Client: The target is DNA-directed RNA polymerase subunit Rpo4: MVTSSEQSGKIISLVEAKNILKKISKERKELLYEQKIALEHAEAFAKLSAKQTKGLIAELMKLDHVEEIHAYKITDILPKNEDDVKAIFAKERYTPNDKEVKNILEIVNKYSLE
The starting antibody, heavy and light chains, each numbered sequentially: VH: EVQLVQSGAEVKKPGASVKVSCKASGYTYTSIYIYWVRQAPGQGLEWIGEIFGGNDYTNFNEKFKSRATLTVDTSTSTAYLELSSLRSEDTAVYYCARIKKSSYWGQGTLVTVSS VL: DIQMTQSPSSLSASVGDRVTITCKASQNIGIFLAWFQQKPGKAPKGLIYSITTLQSGVPSRFSGSGSGTDFTLTISSLQPEDFATYYCQQFGYGRSTFGQGTKVEIK

The two are predicted to dock like this:
């Protein structure tokens, strides 16, 4: 079985993608080459549990200026400083001001293990 | 304009369950928080719990955690609170609220629990 | 967990008065502070979101301020329709807590 965000119409995190691919692998189904590479990438970069990931996304969505795609991106990257946050929004129509950047970082720091 | 329309008043006996619905018009629940709050007669507001419609992540007031269930049906844009093992002190008006950029509250659902 | 304490619990004021209501959190709540108005028999109505953001349709005489643990709702010139009960709410970090409310009465 293969899953993707386009099939469901949902955005998924790296952690969710990892868990889906691991479930397929545990069922002893052969992963496609692209799925294997995606799993290796997700394992290398996903730092939060699935529960922590859902919670961080949900908490970020409480901010007025954070939309769902932003929350997922922030959660996948886990920015450590204000410049990292600004970089996440570099290609977005919305550009957070300094206060909004600090609010995002404060939330990430409450959920980050680092 | 966004409206949250809740199901009608309920009268229940102690030990029963109640399921209150909260239907949104003008948007879906997929990317917002839905808060559930109650207000006993003559009292202030009490948070029951909340659910993020995008991934069903929930948080509960410990007081209600064992008895409350929150769900969202995105296909009908309806959120649900189910509260089990009702007691007389659960008599209250139950509200749903959407909180993002602007706050919208449902009209309230009176639940009366009496023997 | 987080306690929210409002003061005063009630006040009497005249039309045109400046009214100030305070809310104190038992710990730092970041930006996650909202203010609500409620009239008898009615659902609450949102006023201020994220400490200072005036919600759509709310008159500009309402304003919010504060940071950390100390927050203030101000009505610069009280109007007849403003006689109501006001609540603060913290809503972040996986929990939500309301203040006990402040009743604003006409004098």
């Amino acid at each position: 079985m293969v899953t993707s965000s386009e099939q469901s119409g949902k955005i998924i995190s790296l952690v969710e993608a990892k868990n889906i691919l691991k479930k397929i692998s545990k069922e002893r189904k052969e992963l496609l080459y692209e799925q294997k590479i995606a799993l290796e990438h997700a394992e290398a970069f996903a730092k939060l549990s699935a529960k922590q990931t859902k919670g961080l996304i949900a908490e970020l969505m409480k901010l007025d200026h954070v939309e769902e795609i932003h929350a997922y991106k922030i959660t996948d990257i886990l920015p450590k400083n204000e410049d990292d946050v600004k970089a996440i929004f570099a290609k977005e129509r919305y550009t957070p001001n300094d206060k909004e950047v600090k609010n995002i970082l404060e939330i990430v720091n409450k959920y980050s293990l680092e | 304009e966004v409206q949250l329309v809740q199901s009608g008043a309920e009268v229940k006996k102690p030990g029963a369950s109640v399921k209150v619905s909260c239907k949104a018009s003008g948007y879906t629940y997929t990317s917002i928080y839905i808060y559930w709050v109650r207000q006993a007669p003559g009292q202030g507001l009490e948070w029951i719990g909340e659910i993020f419609g995008g991934n069903d992540y929930t948080n509960f007031n410990e007081k209600f955690k064992s008895r409350a269930t929150l769900t969202v049906d995105t296909s009908t844009s309806t959120a649900y609170l189910e509260l089990s093992s009702l007691r007389s002190e659960d008599t209250a008006v139950y509200y749903c609220a959407r909180i993002k950029k602007s706050s919208y509250w449902g009209q309230g659902t009176l639940v009366t629990v009496s023997s | 967990d987080i306690q929210m304490t409002q003061s005063p619990s009630s006040l009497s004021a005249s039309v045109g008065d400046r009214v100030t209501i305070t809310c104190k959190a038992s710990q730092n709540i970041g930006i996650f502070l909202a203010w609500f108005q409620q009239k008898p028999g009615k659902a609450p109505k949102g006023l201020i979101y994220s400490i200072t953001t005036l919600q759509s349709g709310v008159p500009s005489r309402f304003s919010g301020s504060g940071s950390g643990t100390d927050f203030t709702l101000t009505i610069s010139s009280l109007q007849p329709e403003d006689f109501a009960t006001y609540y603060c709410q913290q809503f972040g970090y996986g929990r939500s807590t309301f203040g006990q409310g402040t009743k604003v009465e006409i004098k």
Everything said here about structure or binding comes from computation, not from an experiment. The first step makes two heavy-chain substitutions, Y35D + K101H. Position 35 is at the end of the first binding loop and position 101 is in the third. What do they do?

Consultant: Y35D + K101H is predicted to diminish binding, so the starting design stays the reference. Heavy Tyr35 only grazes the target's Lys62, and Asp35 has no lasting contact. Heavy Lys101 rests against the target's Asp64, and His101 still does. Elsewhere, light Tyr93 loses a backbone hydrogen bond to the target's Glu59, while heavy Lys100 gains packing on Leu63. One possible reason is that histidine, mostly uncharged at neutral pH, answers the acidic Asp64 less well than lysine. The two substitutions come together, so the blame can't be divided.

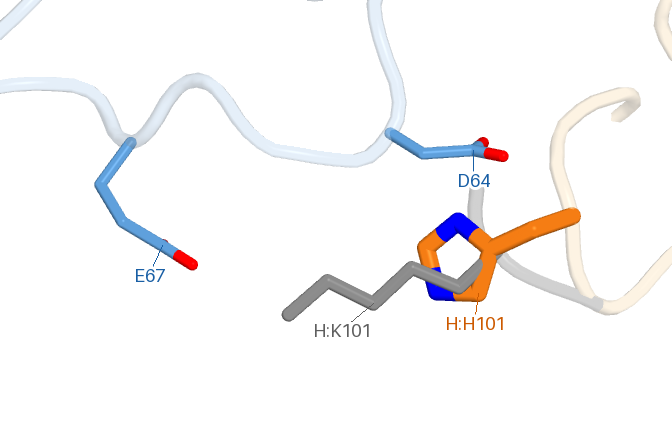
Heavy K101H near target residues Asp64 and Glu67, with the old side chain in gray, the new one in orange and the target's residues in blue. Here and below, any dashes link polar atoms that lie close in one sampled model; the text follows the consensus of the predictions, so the two can differ.

Client: Next is a single light-chain substitution, G30V, in the first loop. Does a side chain help where there was none?

Consultant: G30V is predicted to be neutral, and it is not carried forward. Light Gly30 has only a glancing contact with the target's Glu106. Val30 packs against both Glu106 and Asn103, so it does gain surface. Both of those target residues are polar, though, and a small greasy side chain probably has little to gain from them.

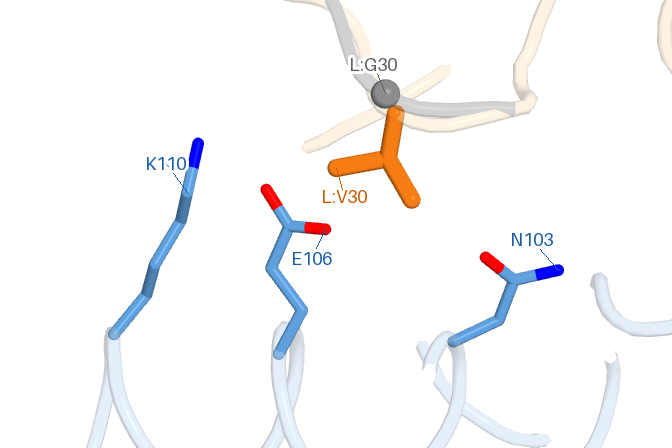
Light G30V near target residues Asn103, Glu106 and Lys110.

Client: The third step is E50M in the second heavy-chain loop, a charged side chain exchanged for an uncharged one of similar length. How does it fare?

Consultant: E50M is expected to hurt, and the best design so far remains the starting one. Heavy Glu50 forms a salt bridge with the target's Lys62. Met50 has no steady contact with the target at all. Heavy Lys100 also loses its hydrogen bond to the backbone of Leu63 and its packing on Asp64. The likely reason is charge: methionine has none to offer a lysine.

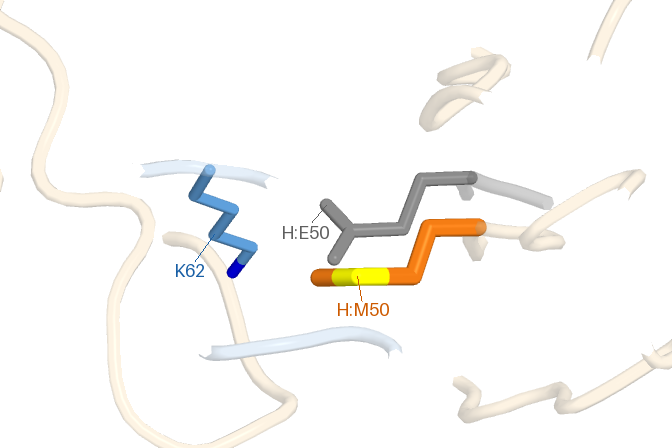
Heavy E50M near target residue Lys62.

Client: Position 50 comes up again, now paired with a light-chain change in the third loop: heavy E50I + light G92L. What is the prediction?

Consultant: This pair is predicted to be strongly deleterious, and it is dropped. In the best design so far, heavy Glu50 holds its salt bridge to the target's Lys62, and light Gly92 lightly touches Glu59 and Lys62. For the variant, the modelling can't settle on a trustworthy placement against the target, so there are no new contacts to interpret. Isoleucine, like methionine, can't replace the lost negative charge, which may be part of the problem. How much Leu92 adds to it is unknown.

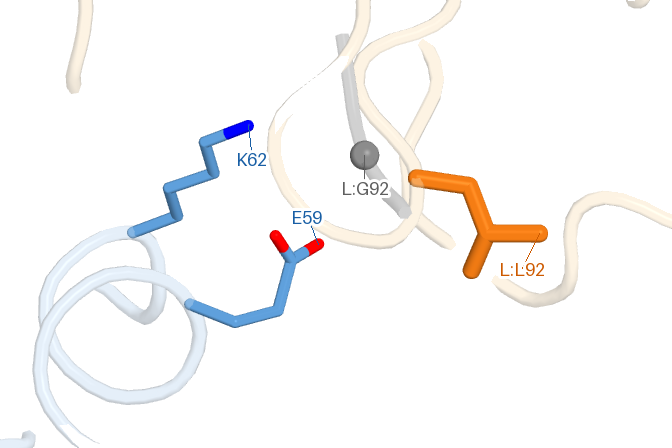
Light G92L near target residues Glu59 and Lys62, with the variant laid onto the earlier design's pose.

Client: The fifth step is heavy Y57E + light G92Y, one substitution in the second heavy-chain loop and one in the third light-chain loop. Is that pair tolerated?

Consultant: It is not: Y57E + G92Y is expected to reduce affinity by a wide margin, and neither change is kept. Heavy Tyr57 lies across the target's Lys54, Gly55 and Ala58. Here too, the model gives no reliable docked arrangement for the variant, so its contacts can't be read. A plausible cause is the loss of the broad aromatic ring that covers Gly55 and Ala58, since glutamate is smaller and charged. Light Tyr92 may share the blame.

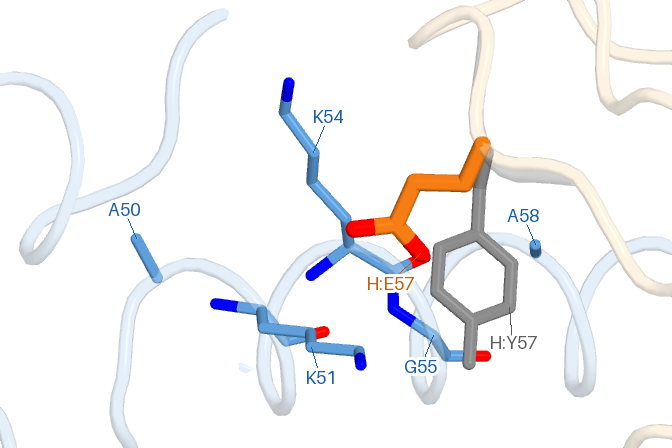
Heavy Y57E near target residues Ala50, Lys51, Lys54, Gly55 and Ala58, with the variant laid onto the earlier design's pose.

Client: Now two light-chain substitutions, F32I + Y49R. Position 32 is in the first loop, while 49 is a framework residue beside the second. What happens?

Consultant: F32I + Y49R is predicted to boost binding, and both substitutions are carried forward. Light Phe32 packs on the target's Glu59, Lys62, Leu63 and Ile107; Ile32 keeps only Leu63. Light Tyr49 packs on Asp64 and hydrogen-bonds to the backbone of Lys62, whereas Arg49 forms a salt bridge with Asp64. That pairing of opposite charges is the likeliest source of the gain, although the two changes aren't tested apart. There are costs as well: heavy Ser31 loses its hydrogen bond to Glu68, and heavy Glu50 now sits close to Glu59, which has the same charge.

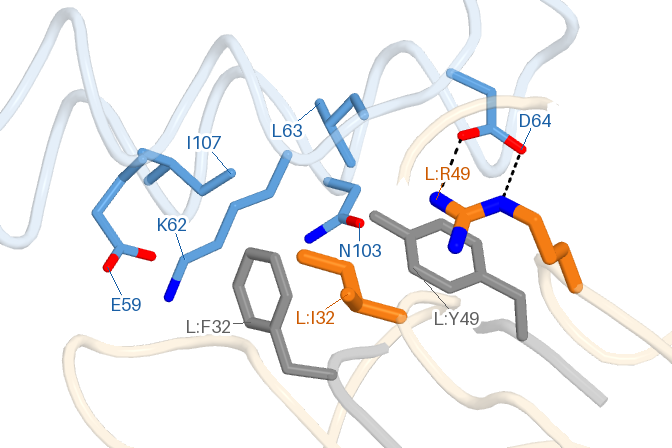
Light F32I and Y49R near target residues Glu59, Lys62, Leu63, Asp64, Asn103 and Ile107.

Client: From that new reference, the seventh step is light G94K alone, in the third loop. What does a lysine do there?

Consultant: G94K is expected to help, and it joins the best design so far. Gly94 makes a backbone hydrogen bond to the target's Glu59, and Lys94 keeps it. The lysine side chain has no listed contact of its own, but its positive charge near an acidic residue may be favorable. Around it, heavy Tyr57 shifts from Lys54 toward Glu59, packing on it and hydrogen-bonding to it, and heavy Ser31 regains its bond to Glu68. Light Phe91 and Tyr93 each lose a backbone hydrogen bond, to Lys62 and Glu59 respectively.

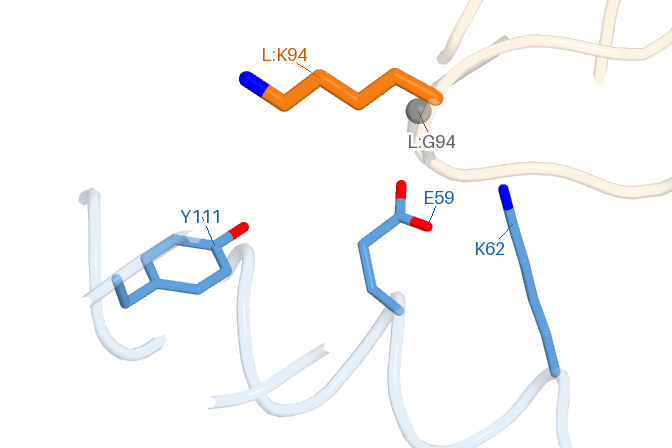
Light G94K near target residues Glu59, Lys62 and Tyr111.

Client: The next step combines heavy K100R, in the third loop, with light K94G, which restores the starting glycine. Where does that land?

Consultant: K100R + K94G is predicted to be harmful, so Lys100 and Lys94 both stay. Taken alone, the contacts of heavy Arg100 look richer. It keeps the hydrogen bonds of Lys100 to the backbone of Met61, Leu63 and Val66, adds one to that of Asp64, and forms a salt bridge with Glu67. Light Gly94 still makes its backbone bond to Glu59, but heavy Tyr57 loses its contacts with Glu59 and heavy Ser31 loses Glu68. Losing the positive charge at light 94 fits the previous step, yet the pairing leaves the effect of Arg100 unresolved.

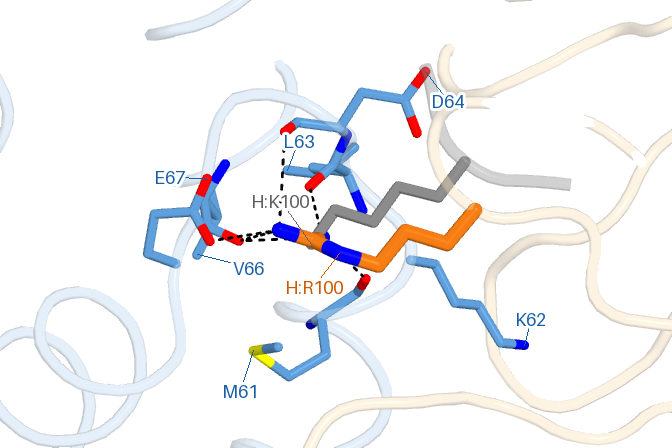
Heavy K100R near target residues Met61, Lys62, Leu63, Asp64, Val66 and Glu67.

Client: Step nine is heavy G54K, in the second loop, with light I31L, in the first. Does this pair change anything?

Consultant: Overall, no: G54K + I31L is predicted to be neutral and isn't adopted. Heavy Gly54 has no steady contact, while Lys54 of the heavy chain packs on the target's Glu68 and forms a salt bridge with it. Light Ile31 packs on Asn103; Leu31 packs on Ile107 instead. The contacts don't show why a new salt bridge brings no predicted gain.

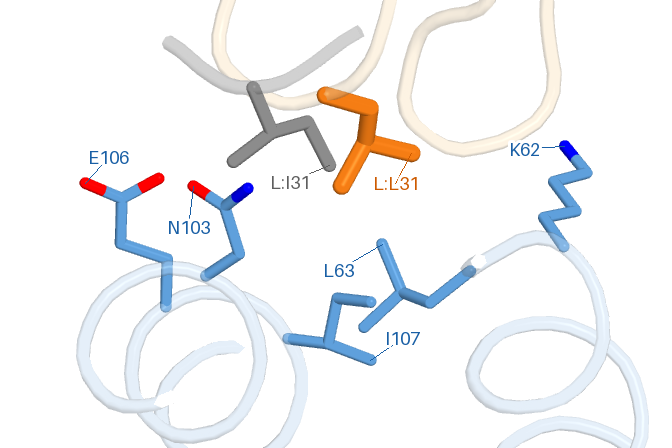
Light I31L near target residues Lys62, Leu63, Asn103, Glu106 and Ile107.

Client: The tenth step is heavy Y33W, in the first loop, with light Q55S, in the second. What is expected?

Consultant: Y33W + Q55S is expected to enhance affinity, and both substitutions are carried forward. Heavy Tyr33 hydrogen-bonds to the backbone of the target's Ala58 and packs on Ala58 and Lys62. Trp33 keeps all of that and also packs on Glu59, probably because its aromatic surface is larger. Light position 55 has no steady contact before or after, so Trp33 is the likelier contributor, though not a proven one. Light Lys94 now forms a salt bridge with Glu114, and heavy Tyr57 exchanges its hydrogen bond to Glu59 for one to Tyr111.

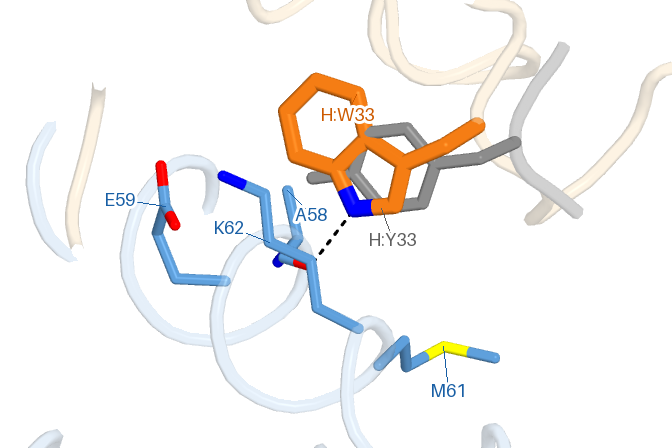
Heavy Y33W near target residues Ala58, Glu59, Met61 and Lys62.

Client: Next come heavy T58R, in the second loop, and light F91Y, in the third. Do they matter?

Consultant: T58R + F91Y is predicted to be harmless but no improvement, so the best design so far is unchanged. Neither Thr58 nor Arg58 of the heavy chain has a steady contact with the target. Light Phe91 and Tyr91 both just brush Lys62. With so little changed at either site, a flat result is unsurprising, even though heavy Tyr57 loses its hydrogen bond to Tyr111.

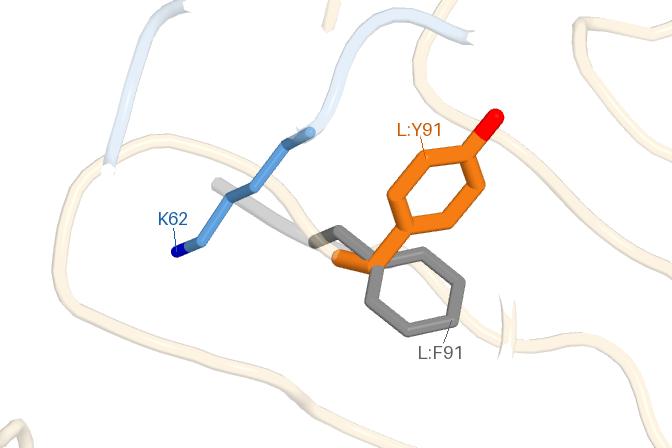
Light F91Y near target residue Lys62.

Client: F91Y returns in the twelfth step, this time with light I31F in the first loop. Is the outcome any different?

Consultant: Binding is again predicted to hold about level with I31F + F91Y, and neither is kept. Light Ile31 packs on the target's Lys99 and Asn103. Phe31 keeps both, reaches Lys102 and adds a backbone hydrogen bond to Asn103. Against that, light Ile32 loses its packing on Leu63, light Tyr93 its hydrogen bond to Glu114, and heavy Tyr57 its bond to Tyr111. Gains and losses may roughly cancel.

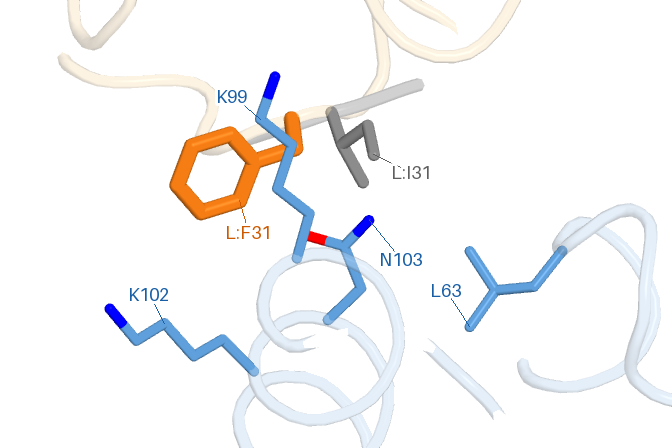
Light I31F near target residues Leu63, Lys99, Lys102 and Asn103.

Client: Now a single heavy-chain substitution in the second loop, F52V. What does the smaller side chain do?

Consultant: F52V is predicted to be deleterious, and Phe52 stays. Heavy Phe52 packs on the target's Ala58 and Met61, and Val52 reaches only Ala58. Valine is probably too small to cover both. Contacts also thin out nearby: heavy Trp33 loses its packing on Glu59, while heavy Lys101 and light Arg49 lose theirs on Asp64.

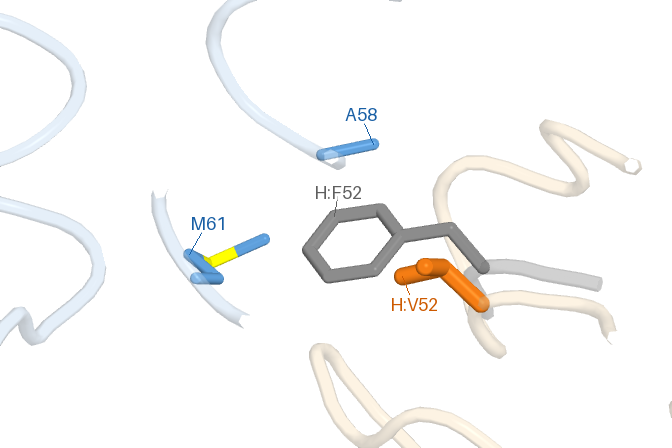
Heavy F52V near target residues Ala58 and Met61.

Client: The fourteenth step is light I29V, in the first loop. Does it register?

Consultant: Hardly: I29V is predicted to be neutral, and the best design so far keeps Ile29. Neither side chain has a steady contact with the target, and the two are similar in size and greasiness. Heavy Tyr57 gains packing on Lys54 and light Phe91 a backbone hydrogen bond to Lys62, but neither lifts the prediction.

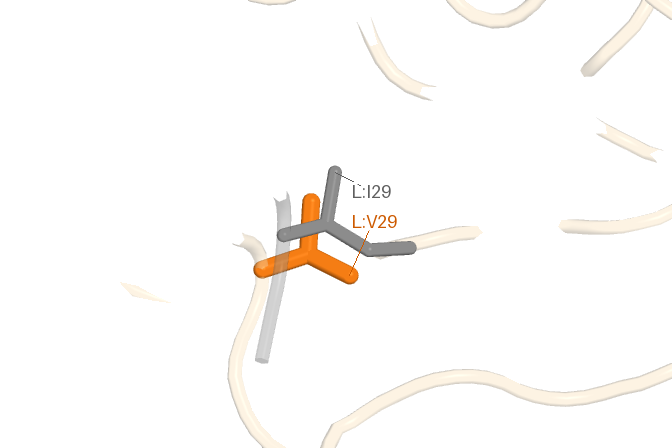
Light I29V, with no target residue close enough to be drawn.

Client: Two substitutions in the second heavy-chain loop follow, E50Y + F52L. How do they do together?

Consultant: E50Y + F52L is expected to hurt badly, and both are rejected. Heavy Glu50 has its salt bridge with the target's Lys62, along with an awkward closeness to Glu59. Tyr50 removes that clash of like charges, packs on Lys62 and hydrogen-bonds to both residues, but the salt bridge is gone. Heavy Leu52, like Val52, keeps Ala58 and loses Met61. Losing both the charge pair and the aromatic packing may explain the large drop, though the shares can't be separated.

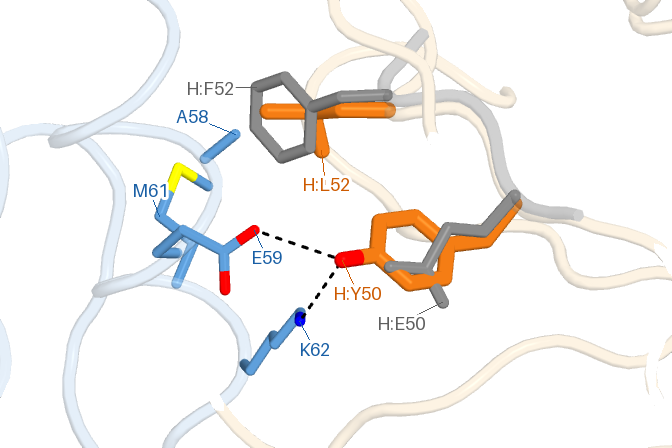
Heavy E50Y and F52L near target residues Ala58, Glu59, Met61 and Lys62.

Client: The sixteenth step is heavy F52V + light F91Y. What does the prediction say?

Consultant: F52V + F91Y is predicted to diminish binding, so nothing is carried forward. Heavy Val52 again holds Ala58 but not Met61, and light Tyr91 brushes Lys62 just as Phe91 does. Since F52V alone is also predicted to hurt, the smaller side chain at heavy 52 is the likely cause.

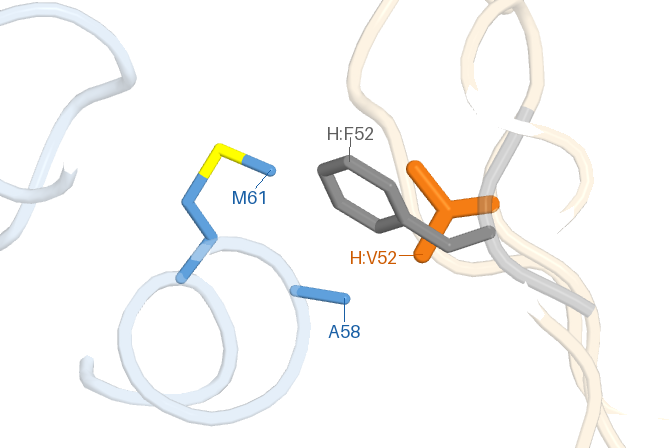
Heavy F52V near target residues Ala58 and Met61.

Client: Which design stands at the end, and what does this target want from a binder?

Consultant: The overall best is the design from the tenth step, with heavy Y33W and light F32I + Y49R + Q55S + G94K. It is predicted to bind far better than the start. Its sequences: VH: EVQLVQSGAEVKKPGASVKVSCKASGYTYTSIWIYWVRQAPGQGLEWIGEIFGGNDYTNFNEKFKSRATLTVDTSTSTAYLELSSLRSEDTAVYYCARIKKSSYWGQGTLVTVSS VL: DIQMTQSPSSLSASVGDRVTITCKASQNIGIILAWFQQKPGKAPKGLIRSITTLSSGVPSRFSGSGSGTDFTLTISSLQPEDFATYYCQQFGYKRSTFGQGTKVEIK

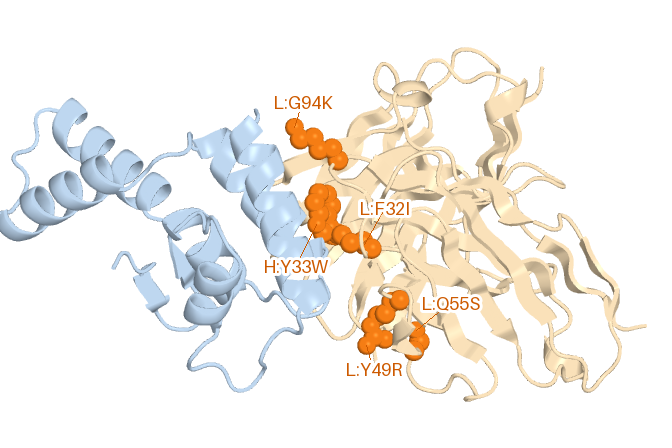
The whole final complex, with the target in pale blue, the binder in pale orange and the side chains that differ from the start as orange spheres.

The predictions favor matching the target's charges and covering its small greasy patch. Opposite Lys62, heavy 50 wants a negative side chain: methionine alone hurts, and isoleucine and tyrosine fail badly in pairs. Over Ala58 and Met61, heavy 52 wants phenylalanine; valine is too small, and leucine does poorly alongside E50Y. Broad aromatics suit heavy 33, where tryptophan arrives in a winning pair, and heavy 57, where glutamate appears in a failing one.

Near the acidic Glu59, Asp64 and Glu114, positive side chains look best. Lysine at light 94 helps by itself, and arginine at light 49 helps together with F32I. Lysines at heavy 100 and 101 are worth keeping, though their replacements are tested only in pairs. Light Gly92 also deserves caution, since both larger residues tried there come in failing pairs.

Light 29, 30, 31 and 91 appear tolerant, so they offer little leverage. Above all, avoid giving up the charge at heavy 50 or the ring at heavy 52, and don't assume an added contact means stronger predicted binding: the new salt bridge from lysine at heavy 54 brings no expected gain.